The face of SarZ that this binder covers joins a greasy patch to a strongly basic rim. SarZ is an HTH-type transcriptional regulator, here from Peptostreptococcus, and the binder is a 90-residue minibinder. Every structure and binding outcome described here was computed; none was measured in a laboratory.

Target sequence: MKNQDKNLYYAISRTINMIQRDAEKIFSKYDLTRGQFSIMEVLHKNGESSIGNVQETILMTGGNIPVIVNNLIKKGLLVRKQDEADRRRYLLSLTDAGNNLISKVIPEHDALIKEFFSSVGSNEKNTLINIFNDLSAK

Starting binder sequence: DEEEEEDEAEAAEIRREAQRLQAESAARRRSDGALSPQARRELGDELFDLYWRVDDLMERNEDSDDEDFKEALRRLQYDLQNFWNYYFSR

Co-folded model of the target and the binder:
Amino acid sequence: MKNQDKNLYYAISRTINMIQRDAEKIFSKYDLTRGQFSIMEVLHKNGESSIGNVQETILMTGGNIPVIVNNLIKKGLLVRKQDEADRRRYLLSLTDAGNNLISKVIPEHDALIKEFFSSVGSNEKNTLINIFNDLSAK
Amino acid sequence: DEEEEEDEAEAAEIRREAQRLQAESAARRRSDGALSPQARRELGDELFDLYWRVDDLMERNEDSDDEDFKEALRRLQYDLQNFWNYYFSR
């Protein structure tokens, strides 16, 4: 009864840690970090994008994005080119190797998420989504 | 020689550009409370350009005997990372 707010906070924290830990096992199998996966996923879905657009699209904090992008380029998974329309910008895109890799990883990540929440009913999911959206909208 | 002088000039220019961006971003934040999504995208693009230019200088000077310049480049890259983190990791 007492400390329900703390207990809720800890339950959320444990749940996120479990999902992230299992997802990292998938990423590690493909020699990727979570940050690398996140950037590649955005580029796979949205196509060629500036780093500023990637930063605003990604659902996690953007710390170290320049480092992560640079490392992905060095691995041959991304390329960058100067934007001819605005030469202050660089556009990022996946290489053929990057596309091939992320196309394998995304389905495994999606399957993990689906399985993780498989025991939660649809009404419960909708309730949780609404609650968390309201909390994060502040 | 000549390439070293050009690299030092480029590093100095990057520092000046970073300082200007920092002042402009801070002024916008004081005026508007927070950067708009567009301003954040533009800042990200400009900071990445500076970060990449420093990384290129570091690669070109990896084998240089000029330890002071190599240290200056490391500090500049560190300052750019901190600038990025201030606006994008919080």
């Amino acid at each position: 009864m007492k400390n329900q707010d703390k207990n809720l906070y800890y339950a959320i924290s444990r749940t996120i840690n479990m999902i992230q830990r299992d997802a990292e096992k998938i990423f590690s199998k493909y020699d990727l970090t979570r940050g690398q996966f996140s950037i590649m996923e955005v580029l796979h879905k949205n196509g060629e994008s500036s780093i500023g657009n990637v930063q605003e699209t990604i659902l996690m904090t953007g710390g170290n994005i320049p480092v992560i992008v640079n490392n992905l380029i060095k691995k041959g998974l991304l390329v960058r080119k100067q934007d001819e329309a605005d030469r202050r910008r660089y556009l990022l895109s996946l290489t053929d190797a990057g596309n091939n890799l992320i196309s394998k990883v995304i389905p495994e990540h999606d399957a993990l998420i689906k399985e993780f929440f498989s025991s939660v009913g649809s009404n419960e999911k909708n309730t949780l989504i609404n609650i968390f959206n309201d909390l994060s909208a502040k | 020689d000549e390439e070293e002088e050009e690299d030092e000039a480029e590093a100095a220019e990057i520092r000046r550009e970073a300082q200007r961006l920092q002042a402009e971003s801070a002024a916008r934040r004081r005026s508007d409370g927070a950067l708009s999504p567009q301003a954040r995208r533009e800042l990200g693009d400009e900071l990445f350009d500076l970060y990449w230019r420093v990384d290129d200088l570091m690669e070109r000077n990896e084998d240089s005997d000029d330890e002071d310049f190599k240290e200056a480049l490391r500090r500049l890259q560190y300052d750019l990372q901190n600038f990025w983190n201030y606006y994008f990791s919080r």

The target's greasy patch was formed by I51, P66, V67 and V69, with Y90 and L92 on nearby strands. Around it lay the basic residues K74, R80, R87, R88 and R89, and a polar loop from G62 to N64. The binder laid helix 2 across most of this surface, with F48 on the greasy patch and D45, E46 and D55 meeting polar or basic groups. Helix 3 added W84 and F88 near the loop. This starting design was the first incumbent.

## F48W with F88S

Substitutions F48W (helix 2) and F88S (helix 3) were made together, and predicted binding was reduced. The incumbent's F48 touched the target's I51, P66, V69 and R80, while F88 lay against Q55 and G62 and shared a backbone hydrogen bond with G62. The mutant's modelled placement was too uncertain to read new contacts from. Losing the F88 ring may have hurt, but the pair cannot be separated here. The incumbent stayed.

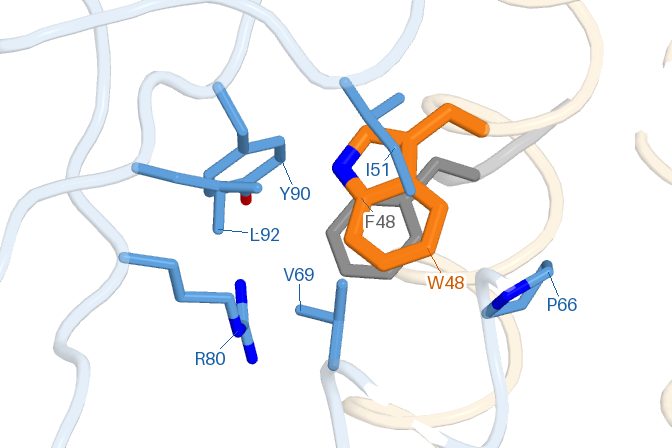
F48W beside the target's I51, P66, V69, R80, Y90 and L92, with the old side chain in gray, the new one in orange and the target's residues in blue. The close-ups each come from a single predicted structure, whose polar contacts are dashed; the description keeps to bonds found in a majority of the models.

## F88N

F88N, made alone on helix 3, gave a poorer predicted binder. It replaced the aromatic ring beside the target's Q55 and G62 with a small polar side chain. Again the model gave no dependable placement, so the fate of the backbone hydrogen bond with G62 is unknown. A plausible reason is the loss of hydrophobic surface. The incumbent was kept.

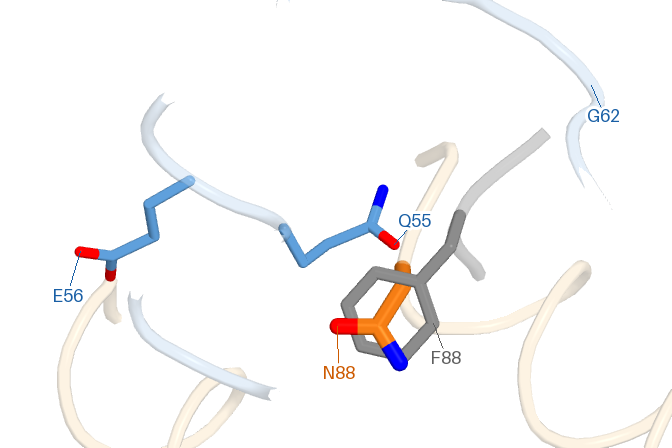
F88N near the target's Q55, E56 and G62.

## E46R

E46R on helix 2 left predicted binding about unchanged. The incumbent's E46 formed a salt bridge with the target's R88; the mutant's R46 instead put one positive charge near another. That exchange would ordinarily be expected to cost something, and the contacts do not show what offset it. The incumbent was not replaced.

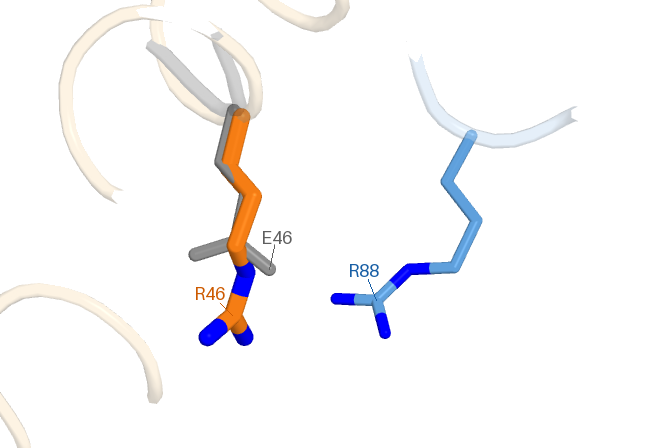
E46R facing the target's R88.

## D49F with D55V

D49F and D55V, both on helix 2, were made together, and the mutant was predicted to strengthen binding. D49 had touched only the target's Y90, whereas F49 reached R87, R88, R89 and Y90. D55 had a hydrogen bond to N70 and a salt bridge with K74; V55 kept only a slight contact with N70. Nearby, the salt bridge to E56 passed from the binder's R40 to R41. The broader contact of an aromatic ring may have outweighed the lost polar bonds, though the two substitutions were not tested apart. This mutant became the incumbent.

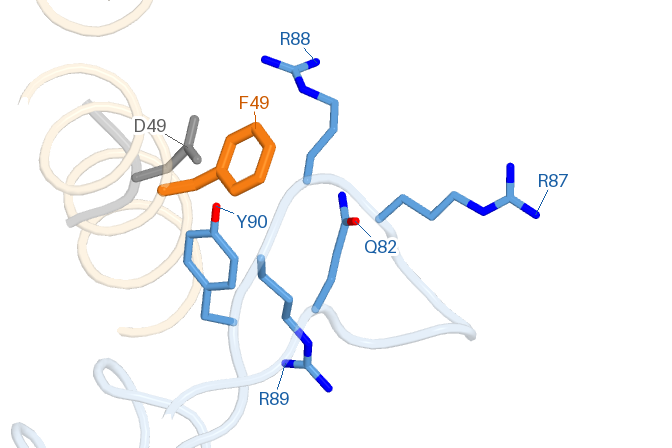
D49F among the target's Q82, R87, R88, R89 and Y90.

## W52Y

W52Y on helix 2 produced no real change in predicted binding. In the new incumbent, W52 lay against the target's N70, I73, R80 and Y90. Y52 kept all four contacts and added a side-chain hydrogen bond to the backbone of N70, while the binder's W84 lost its contact with I51. One aromatic residue probably stood in for the other. The incumbent stayed.

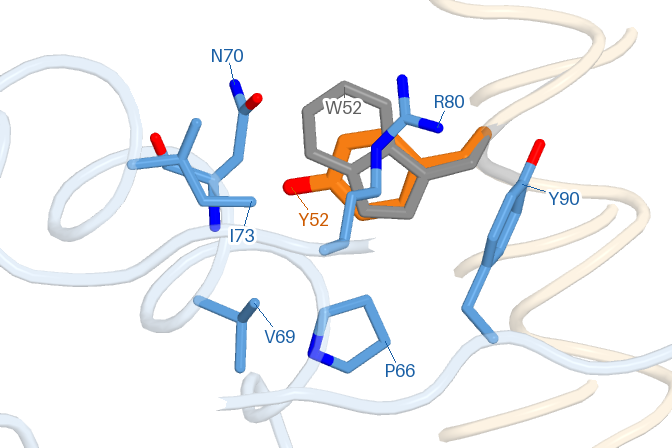
W52Y against the target's P66, V69, N70, I73, R80 and Y90.

## R41E with F48I

With R41E and F48I introduced together on helix 2, the modelled interaction got weaker. R41 had touched the target's G52, N53 and E56, with a salt bridge to E56. E41 kept only G52 and N53, although R40 took up the salt bridge. I48 held I51 and P66 but lost V69, Y90 and L92. Reduced hydrophobic contact at 48 is one likely cause, yet the charge reversal at 41 could also have contributed. The incumbent remained in place.

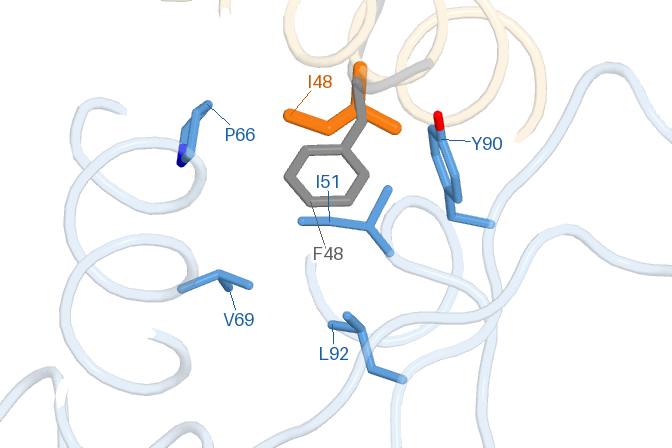
F48I over the target's I51, P66, V69, Y90 and L92.

## D45S with F49M

D45S and F49M, both on helix 2, were combined, and predicted binding was greatly reduced. D45 had made side-chain hydrogen bonds to S50 and to the backbone of I51 and G52, plus a salt bridge with the target's R89. S45 kept only faint contacts in that area. M49 still touched R88, R89 and Y90 but lost R87. The missing negative charge at 45 is the more obvious loss, though the pair leaves the blame unsettled. The incumbent was retained.

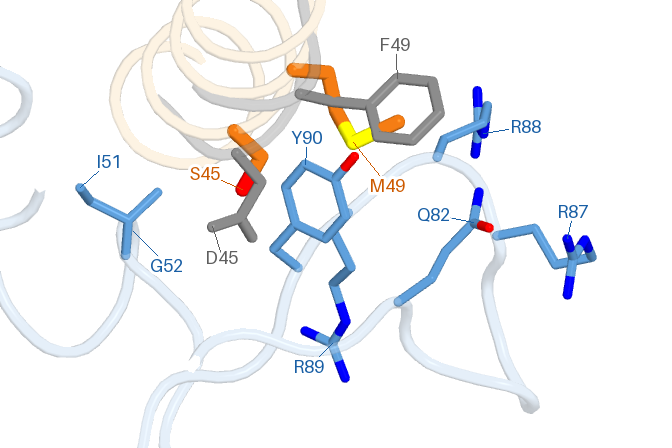
D45S and F49M near the target's I51, G52, Q82, R87, R88, R89 and Y90.

## S89N

S89N, in the loop after helix 3, gave a better predicted binder. S89 had only grazed the target's T61 and G63; N89 made a side-chain hydrogen bond to the backbone of G63. The binder's Q81 also gained a backbone hydrogen bond to N64, while W84 and F88 lost their hydrogen bonds with G62. The longer polar side chain probably suited this exposed loop. The mutant became the incumbent.

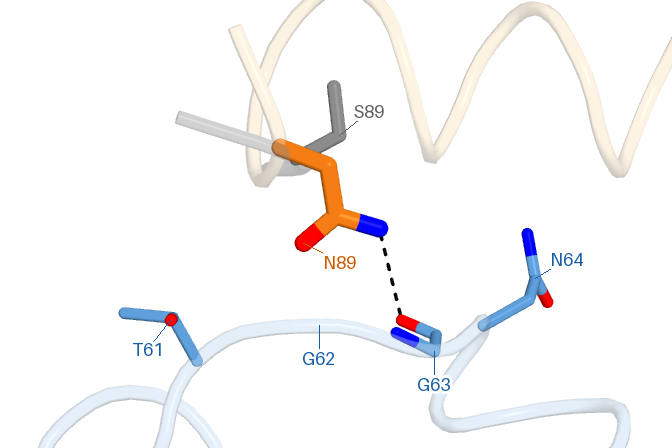
S89N at the target loop formed by T61, G62, G63 and N64.

## F48W alone

F48W, now made by itself on helix 2, was predicted to weaken binding severely. F48 had touched the target's I51, P66, V69, Y90 and L92, and W48 kept all but L92. Elsewhere, Q81 lost its contacts with N64, and R40 replaced R41 in the salt bridge with E56. The bulkier ring may have strained a snug site, but the contact changes look too small to explain so large a drop. The incumbent stood.

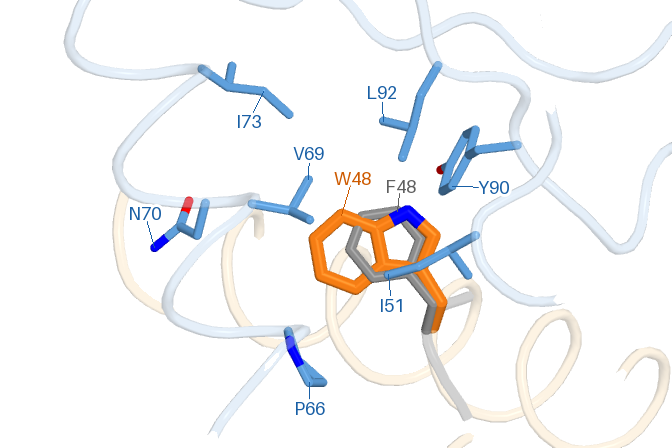
F48W near the target's I51, P66, V69, N70, I73, Y90 and L92.

## E17D with W52L

E17D on helix 1 and W52L on helix 2 were made together, and predicted binding improved. Position 17 had no lasting contact with the target before or after. W52 had touched N70, I73, R80 and Y90; L52 kept all but I73. The contacts therefore do not explain the gain. A smaller hydrophobic side chain may have fitted more easily, but E17D was never tested alone. This mutant was carried forward as the incumbent.

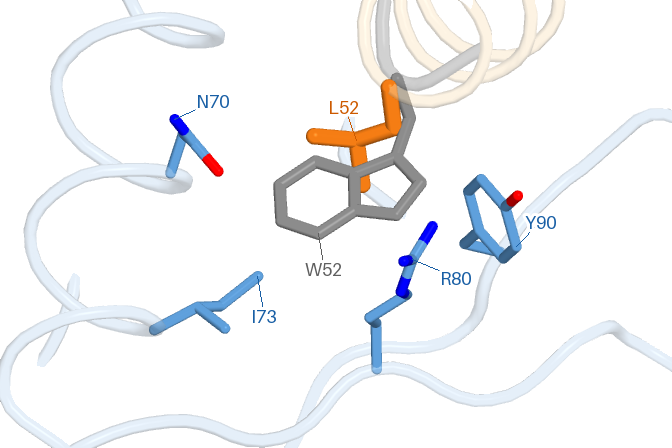
W52L beside the target's N70, I73, R80 and Y90.

## R41N with W84L

R41N on helix 2 and W84L on helix 3, made together, left a far poorer predicted binder. N41 kept its contact with the target's G52 and gained a hydrogen bond to E56, but lost N53 and the salt bridge. W84 had spread over I51, Q55, N64, I65 and P66; L84 touched only P66. The loss of that broad aromatic surface is a likely contributor, though R41N may share the blame. The incumbent was unchanged.

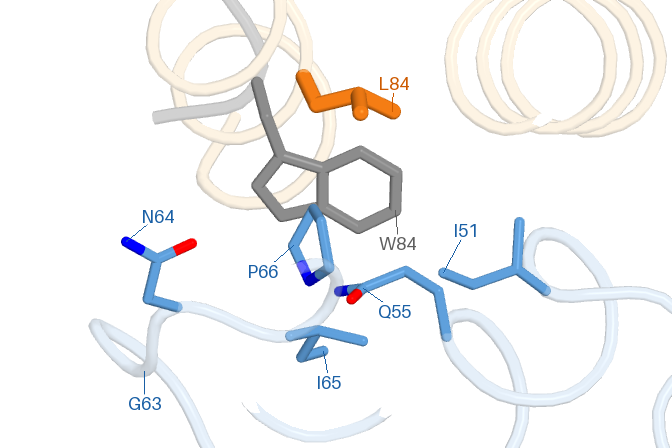
W84L near the target's I51, Q55, G63, N64, I65 and P66.

## R53Y with D56R

R53Y and D56R, both on helix 2, came as a pair, and the modelled interaction became much weaker. R53 had made only slight contact with the target's Y90, and Y53 made none that lasted. D56 had formed a salt bridge with R80, which R56 replaced with two positive charges close together. That repulsion is the likeliest explanation in the contacts, although the pair was not split. The incumbent was kept.

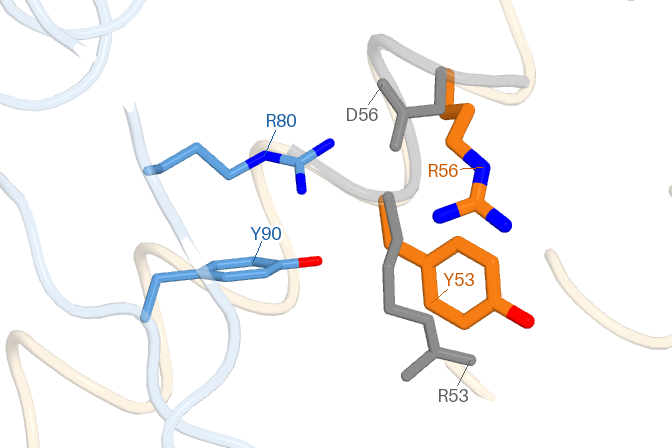
R53Y and D56R near the target's R80 and Y90.

## R41I with E46L

R41I and E46L, again both on helix 2, were made together and left predicted binding essentially level. I41 still touched the target's G52, N53 and E56, and R40 took over the lost salt bridge with E56. L46 lay against R88 in place of E46's salt bridge. That handover from R41 to R40 may have softened the change. The incumbent stayed.

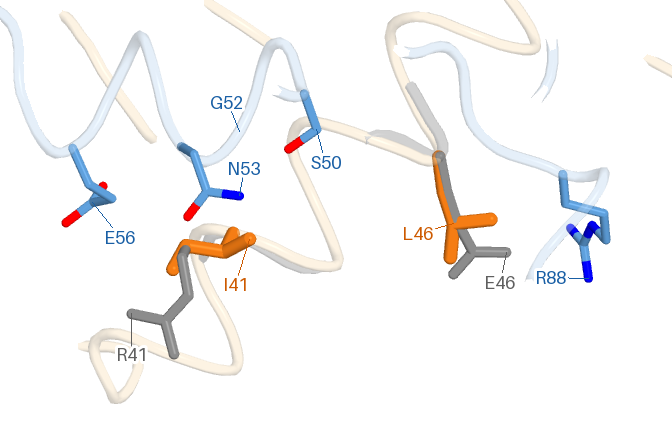
R41I and E46L near the target's S50, G52, N53, E56 and R88.

## F48W beside L52

F48W was made again, this time with L52 already in the incumbent's helix 2, and predicted binding fell sharply. W48 once more kept the target's I51, P66, V69 and Y90 but lost L92. F49 also lost its contact with R89. The smaller neighbor at 52 did not make tryptophan acceptable, which is consistent with too much bulk at 48. The incumbent remained.

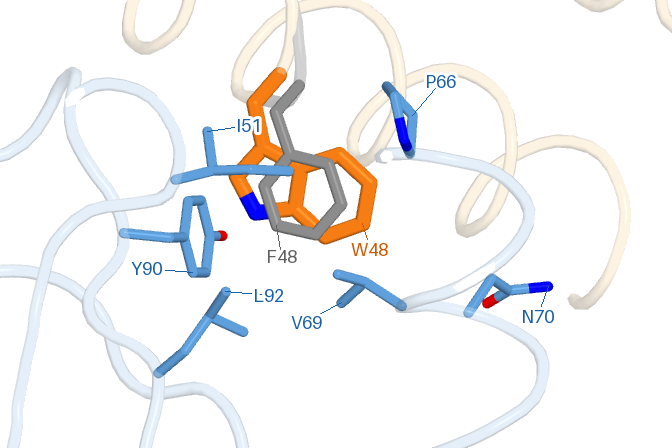
F48W near the target's I51, P66, V69, N70, Y90 and L92.

## E46Y

E46Y on helix 2 gave a mutant predicted to bind about as well as the incumbent. E46's salt bridge with the target's R88 gave way to a hydrogen bond and side-chain contact from Y46 to the same arginine. One form of polar contact probably compensated for the other. The incumbent was not replaced.

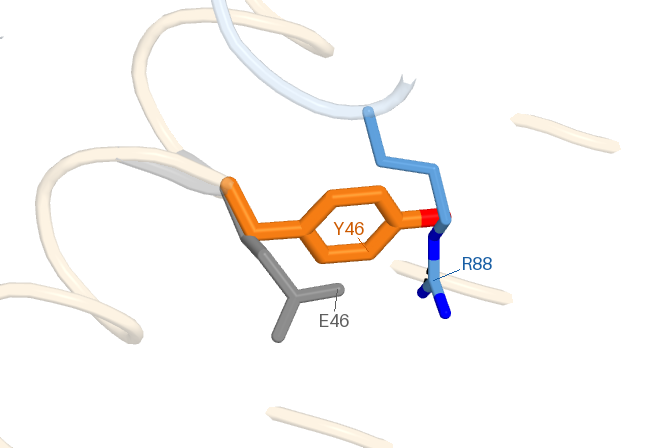
E46Y facing the target's R88.

## F48L

F48L on helix 2 was predicted to strengthen binding. L48 kept the target's I51, P66, V69 and L92 and gave up only Y90. W84 lost contact with I51 and Q55, while E46 gained contact with R88. Leucine is smaller than phenylalanine but still hydrophobic, which may have eased the fit. This mutant was carried forward and finished as the best design.

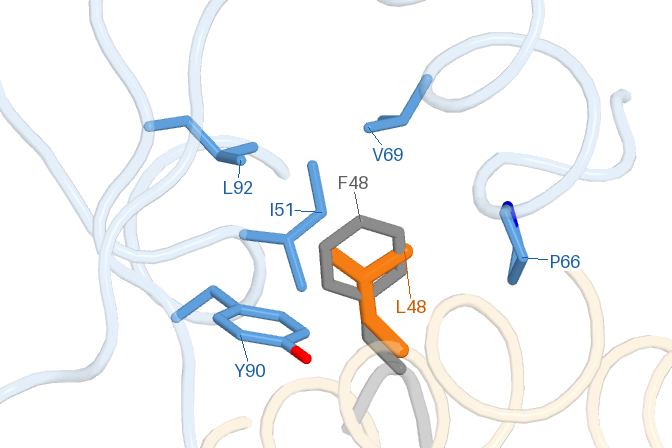
F48L over the target's I51, P66, V69, Y90 and L92.

## The final design

It combined E17D, F48L, D49F, W52L, D55V and S89N, and was a far better predicted binder than the starting design.

Final binder sequence: DEEEEEDEAEAAEIRRDAQRLQAESAARRRSDGALSPQARRELGDELLFLYLRVVDLMERNEDSDDEDFKEALRRLQYDLQNFWNYYFNR

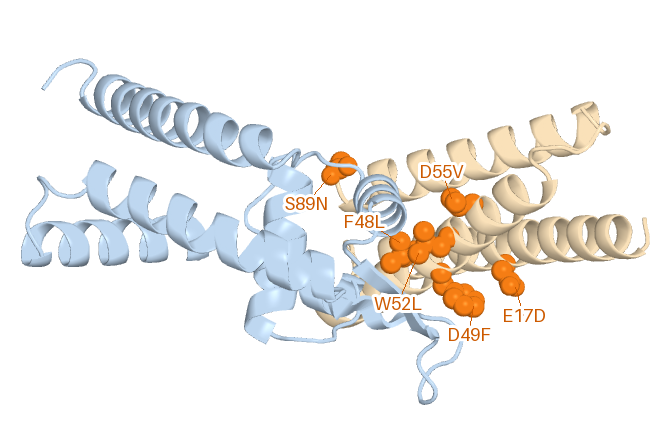
The whole final complex, with the target in pale blue, the binder in pale orange and the side chains that differ from the start as orange spheres.

## What this target wants from a binder

The predictions favor a compact hydrophobic side chain at binder position 48, over the target's I51, P66, V69 and L92. Leucine did best there, and tryptophan should be avoided: it failed twice on its own. Isoleucine was tried only alongside R41E, so it remains unsettled.

Position 52 also favors hydrophobic contact with N70, R80 and Y90. Tyrosine matched tryptophan, and leucine came with a gain shared with E17D. Phenylalanine at 49 looks useful against R88, R89 and Y90, but its evidence always came from paired substitutions.

On helix 3, keep F88, since asparagine alone was worse. Keeping W84 is also prudent, although its only replacement came with R41N. Asparagine at 89 is favored for its hydrogen bond to the backbone of G63.

Negative charge appears valuable at 45, facing R89, and at 56, facing R80; both lessons rest on pairs. Avoid placing a positive charge at 56. Position 46 is forgiving: glutamate, arginine and tyrosine came out about equal beside R88, so it offers little leverage. At 41, isoleucine was tolerated in a pair, while the results for glutamate and asparagine were clouded by their partners.